# Designing a minibinder against a dinitrogenase iron-molybdenum cofactor biosynthesis protein

A lysine stood in the middle of this site, where a largely acidic stretch of strand gave way to three consecutive valines. The target was a dinitrogenase iron-molybdenum cofactor biosynthesis protein from Desulfovibrionaceae, and the binder had 91 residues. All structures and binding changes here were computed, not measured in the lab.

Target sequence: MQQRILIPILDNEIAPRFDLATDVLIISLVWVDGKIVDREDKVVVLDHPSPEAVCRLVIVHTVNTVICGGIEGEYYDFLVWKGAEVIDDVVGSTADAMSVLLAGELESGMILQRGDSW

Starting binder: SLREKVARFVRGFREAVREALERMIETGEEEMALMAKVDFGGSKAAEEAAFARQQRIVAEFAREYPDYSYLFEFTTRGDEATYLLLIRKKN

Predicted structure:
Amino acid sequence: MQQRILIPILDNEIAPRFDLATDVLIISLVWVDGKIVDREDKVVVLDHPSPEAVCRLVIVHTVNTVICGGIEGEYYDFLVWKGAEVIDDVVGSTADAMSVLLAGELESGMILQRGDSW
Amino acid sequence: SLREKVARFVRGFREAVREALERMIETGEEEMALMAKVDFGGSKAAEEAAFARQQRIVAEFAREYPDYSYLFEFTTRGDEATYLLLIRKKN
Repeated sequence: MQQRILIPILDNEIAPRFDLATDVLIISLVWVDGKIVDREDKVVVLDHPSPEAVCRLVIVHTVNTVICGGIEGEYYDFLVWKGAEVIDDVVGSTADAMSVLLAGELESGMILQRGDSW
Repeated sequence: SLREKVARFVRGFREAVREALERMIETGEEEMALMAKVDFGGSKAAEEAAFARQQRIVAEFAREYPDYSYLFEFTTRGDEATYLLLIRKKN
């Protein structure tokens, strides 16, 4: 089973704004018997901000889940209509977001911190 | 040293991009792809250092040659990194 996650980024962080991001992280996971057996990370660098291009990447790469910061309603609705889950208004590193997502705990509006104990 | 391997790889990338753009200008070719696969011994820091320097280089060429668009992809799987640059003439 394949799972693909797309995250607009700034360096190693989730980009604050979906519409202003130029770097897009796409993580492809292969699941066998409930375990991840392969992972590919791809960073696509656009030469200018283009939320339309990001939406095309979701379609072309058959992305299941989008993790992002602030996103305008028109792009949110488009992605949901195309069958992607959109987890928006997330603040934190991409590594932390992936850890929380794979634990089944990531929700829109979460502010992620180094270390997960509190 | 791994730092020297990264520096040589990045230098080669700069030269390849310059040569590709010069060729596209000379021949009228509208699209060129540059791809390299490299193993930095599984060092994520080395892979990312190369990527960061290549992004800066692409930005420099984009300013110098604004009639072209640039799409850069950095892919990692296991210990292998793949760097792909697609250069396309703007309409």

The binder's second strand paired with the target's strand through backbone hydrogen bonds to D41, V43 and V45, while its second helix lay against V43 and V45. Below, replaced residues are the binder's, and their contact partners are the target's.

## Y70F, F72L and T82S

Y70 made a backbone hydrogen bond to D47, F72 paired with and packed against V45, and T82 had no steady contact. The candidate was predicted to bind more strongly than the start and became the best design so far. Both backbone bonds survived, but several side-chain contacts disappeared, including L72's packing and Q55's bond to D23. The contacts did not explain the gain.

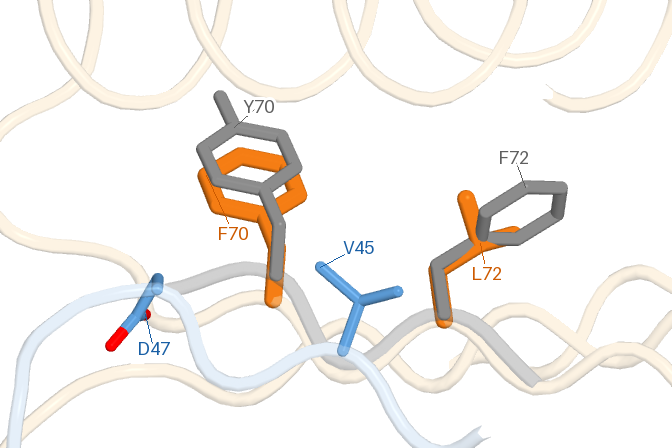
F72L and Y70F near V45 and D47, with old side chains gray, new ones orange and target residues blue. Dashes in these pictures mark polar contacts in a single prediction; only those that persist from model to model count as bonds in the text.

## F74Q and T75R

F74 paired with V43 through its backbone, and T75 rested against E40. In the model, these replacements strongly disfavored complex formation. Q74 kept the pairing, and R75 formed a salt bridge with E40 but sat close to K42. Repulsion between those positive charges may have contributed, as may the loss of the aromatic ring.

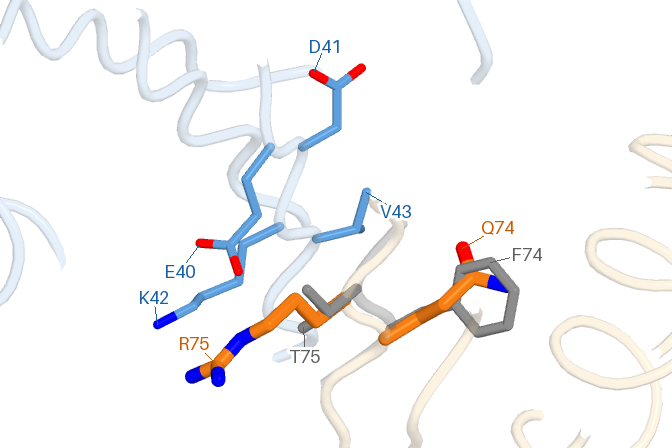
T75R and F74Q beside target residues E40 to V43.

## Q55F and R77K

Q55 packed against V45, and R77 formed a salt bridge with D38. With both replaced, predicted binding was greatly weakened. The binder could not be placed reliably. Phenylalanine may have crowded the helix contact, or lysine may have been a poor substitute for arginine's longer reach.

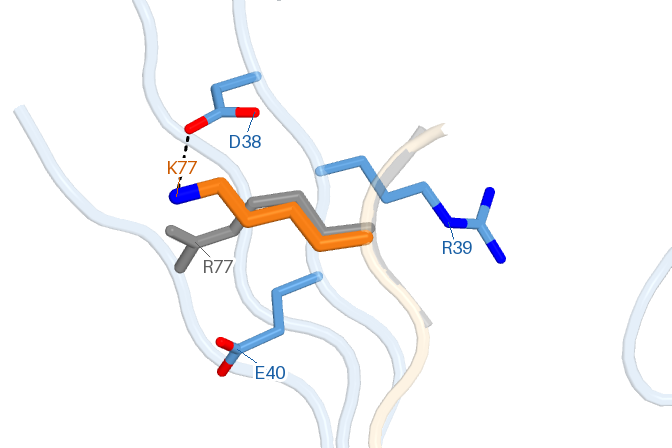
R77K near D38, R39 and E40.

## E73Q and T75D

E73 formed a salt bridge with K42 and touched V44, while T75 lay against E40. Expected binding was sharply diminished by this pair. No dependable arrangement emerged. Removing the bridge and putting an acid beside E40 were both plausible causes.

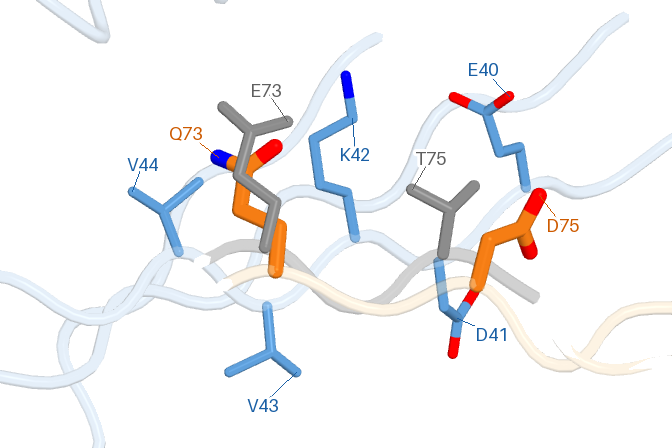
T75D and E73Q near target residues E40 to V44, with the variant laid onto the earlier design's pose.

## Q55N, L71M and F74K

Q55 touched V45, L71 touched V44, and F74 paired with V43. This candidate was predicted to bind less strongly than the best design so far. Those contacts all persisted, M71 also reached L46, and T75 gained a hydrogen bond to K42. Nothing there accounted for the decline.

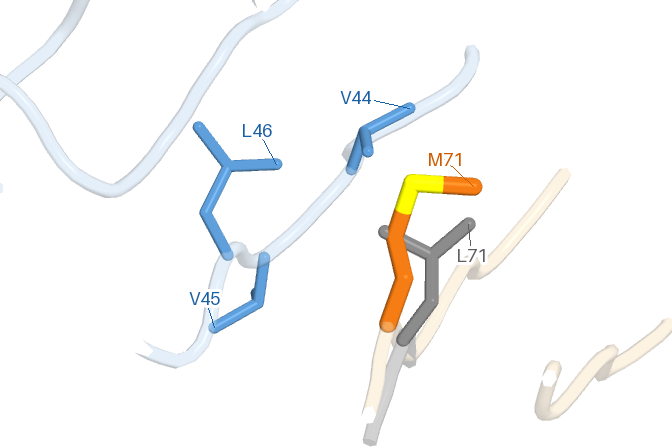
L71M beside V44, V45 and L46.

## F51L

F51, on the helix, packed against V43 and V45. The replacement appeared to favor the modelled complex and was carried forward. L51 touched only V43, but L72 now packed against V45 and Q55 regained its bond to D23, while L71 left V44. The smaller side chain may have let its neighbors settle closer to the target.

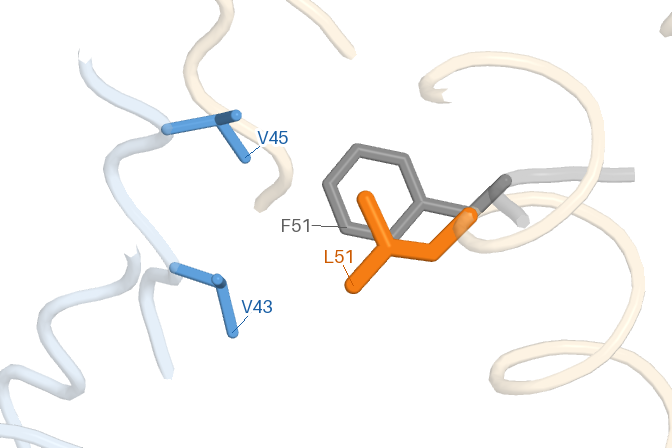
F51L next to V43 and V45.

## I87L

I87, on the third strand, had no lasting contact with the target. Predicted binding was left essentially unchanged, and the replacement was not kept. L87 also stayed clear of the interface, so this conservative swap probably had little to act on.

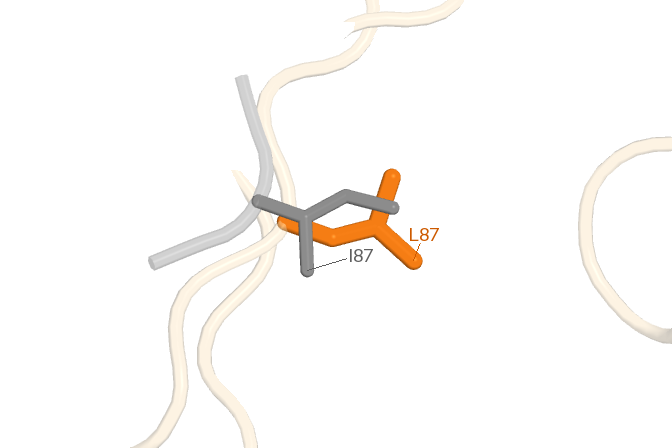
I87L, with no target residue close enough to draw.

## Q55D, F70M and R77E

Q55 bonded to D23 and touched V45, F70 made a backbone bond to D47, and R77 bridged to D38 and lay against E40. Computed binding was severely diminished. The model found no convincing placement. Two new acids at positions that had faced target acids suggested charge repulsion, though neither was tested alone.

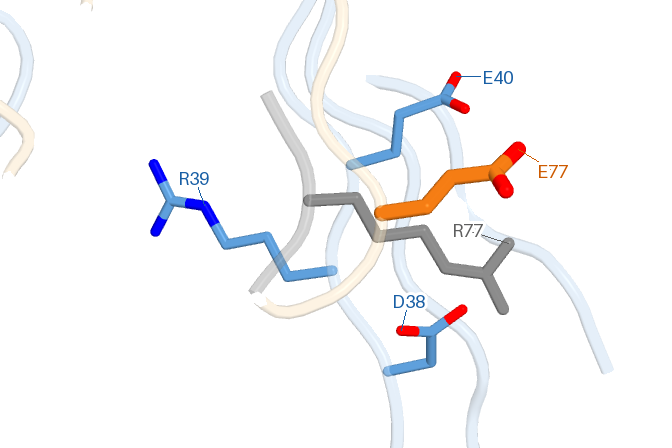
R77E near D38, R39 and E40, with the variant laid onto the earlier design's pose.

## Q55A and F70A

Q55 again contacted D23 and V45, and F70 bonded to D47. The candidate was predicted to bind about as strongly as the best design so far, which stayed in place. A55 lost the D23 bond but still touched V45, and A70 kept its backbone bond, which needs no particular side chain. New packing by A62 on D47 and L71 on V44 may have offset the losses, which included E73's contact with V44.

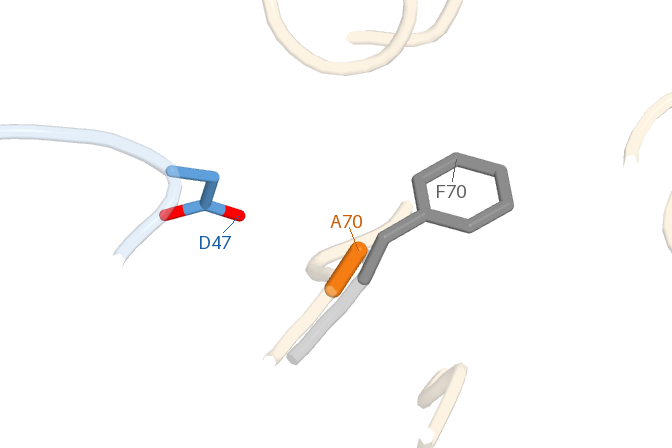
F70A beside D47.

## Q55K and L71I

Q55 hydrogen-bonded to D23 and touched V45, while L71 now lay against L46. Together the replacements seemed to favor the predicted complex, and both were kept. K55 formed a salt bridge with D23 while still packing against V45. I71 touched L46 and D47, and F70 lost its backbone bond. Lysine plausibly suited this spot because its carbon chain could cover the valine while its charged tip met the acid, although I71 may have shared the credit.

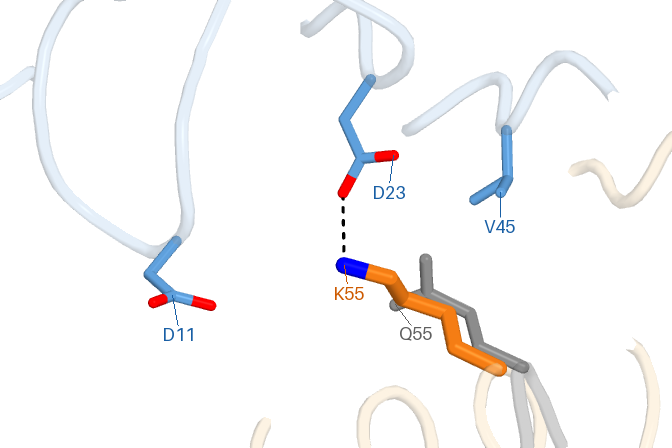
Q55K among D11, D23 and V45.

## T76R

T76 paired with D41 through its backbone. When arginine was introduced, modelled binding was weakened. R76 kept the pairing but gained no salt bridge, and F70 recovered its bond to D47. The contacts offered no clear cause, though threonine's preference for strands may have mattered.

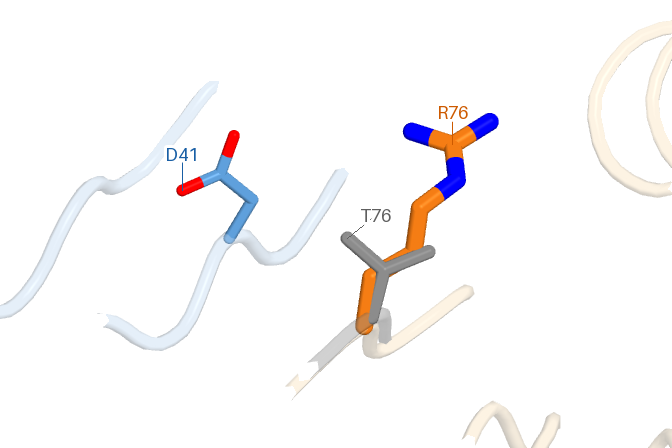
T76R beside D41.

## E73V

E73 bridged to K42 and touched V44. Predicted binding was practically unaffected, so the glutamate stayed. V73 packed against both residues, suggesting that nonpolar contact could stand in for the salt bridge. In hindsight, this cast more suspicion on T75D than on E73Q.

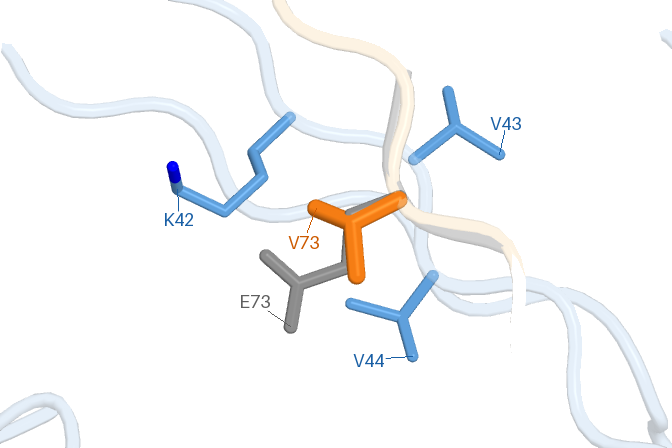
E73V facing K42, V43 and V44.

## K55I

K55 bridged to D23 and packed against V45. The candidate was expected to bind less strongly than the best design so far. I55 retained the packing but lost the bridge. As a single replacement, this was the cleanest evidence that lysine's charge contributed.

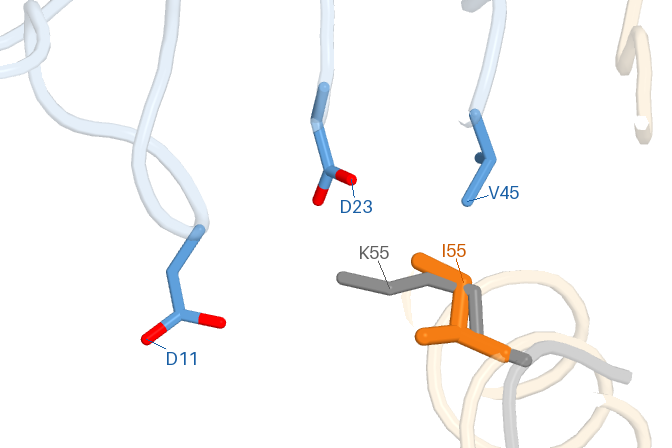
K55I among D11, D23 and V45.

## E48L, S69K and T75K

E48 only grazed N12, S69 only grazed D47, and T75 rested against E40. The trio appeared to strongly disfavor the computed complex. L48 remained marginal, K69 packed against D47, and K75 bridged to E40 while pressing against K42. As with R75, a positive charge beside K42 may have cost more than the bridge returned.

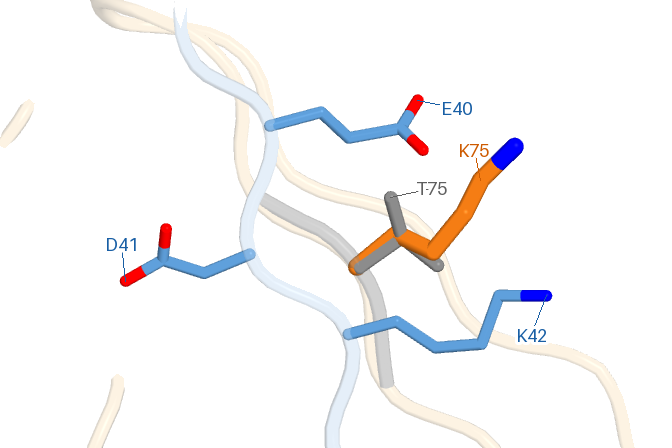
T75K near E40, D41 and K42.

## E48M

E48 had only a glancing contact with N12. With methionine there, predicted binding stayed about the same, and the replacement was dropped. M48 was just as peripheral, suggesting that position 48 had not driven the previous candidate's decline.

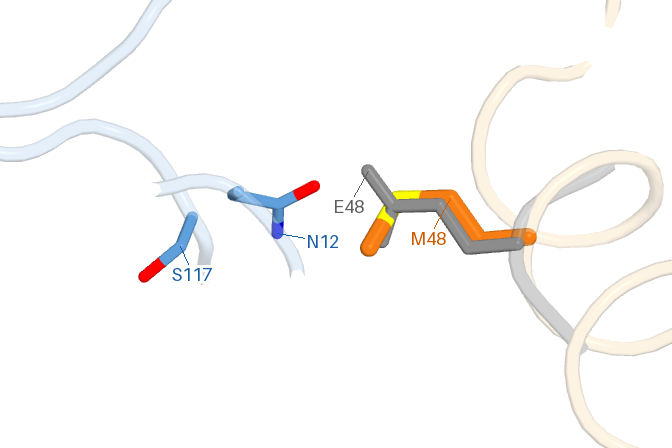
E48M near N12 and S117.

## L72F and F74Y

L72 paired with and packed against V45, and F74 paired with V43. Modelled binding was diminished by the two replacements. All those contacts remained, leaving the loss unexplained. It fitted a preference for leucine at 72, first introduced in an improved candidate, but the tyrosine could equally have been responsible.

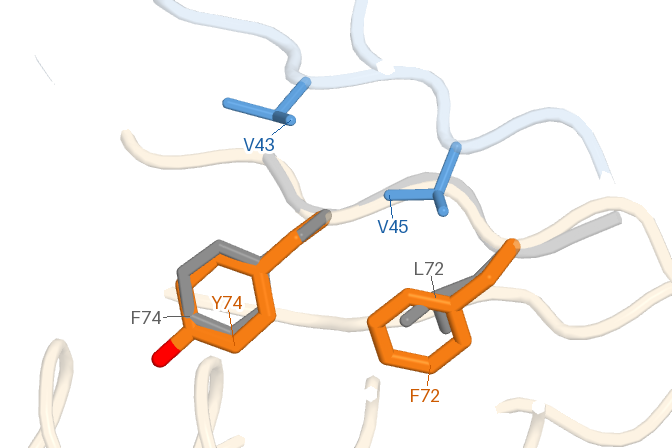
L72F and F74Y beside V43 and V45.

## What the predictions favored for this target

The best design overall carried F51L, Q55K, Y70F, L71I, F72L and T82S. It was predicted to bind far better than the start, with a confidently modelled interface.

Final binder: SLREKVARFVRGFREAVREALERMIETGEEEMALMAKVDFGGSKAAEEAALARQKRIVAEFAREYPDYSFILEFTTRGDEASYLLLIRKKN

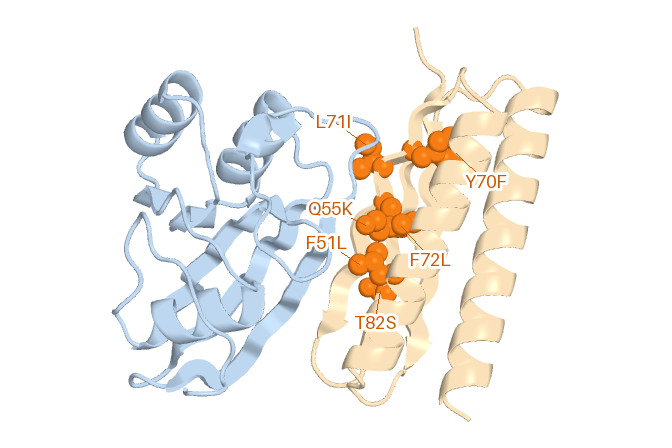
The final complex, with the target pale blue, the binder pale orange and side chains that differ from the start as orange spheres.

The predictions favored a binder strand whose positions 72, 74 and 76 paired with the target's V45, V43 and D41. Around that backbone, they favored medium-sized aliphatic side chains: L51 against V43 and, less certainly, L72 against V45 and I71 against L46 and D47. Positive charge fitted at either end, with K55 meeting D23 and R77 meeting D38. Position 73 accepted glutamate or valine against K42 and V44, while replacements at 48 and 87 made little difference.

The things to avoid were arginine at 76, isoleucine in place of K55 and, probably, acids at 55 or 77. Position 75, between the target's oppositely charged E40 and K42, did best as a small, neutral threonine, since every candidate with a charge there fared far worse. Every candidate that replaced F74 or R77 also lost ground. The changes at 74, 75 and 77 always came with others, so keeping those residues was the cautious reading of the predictions.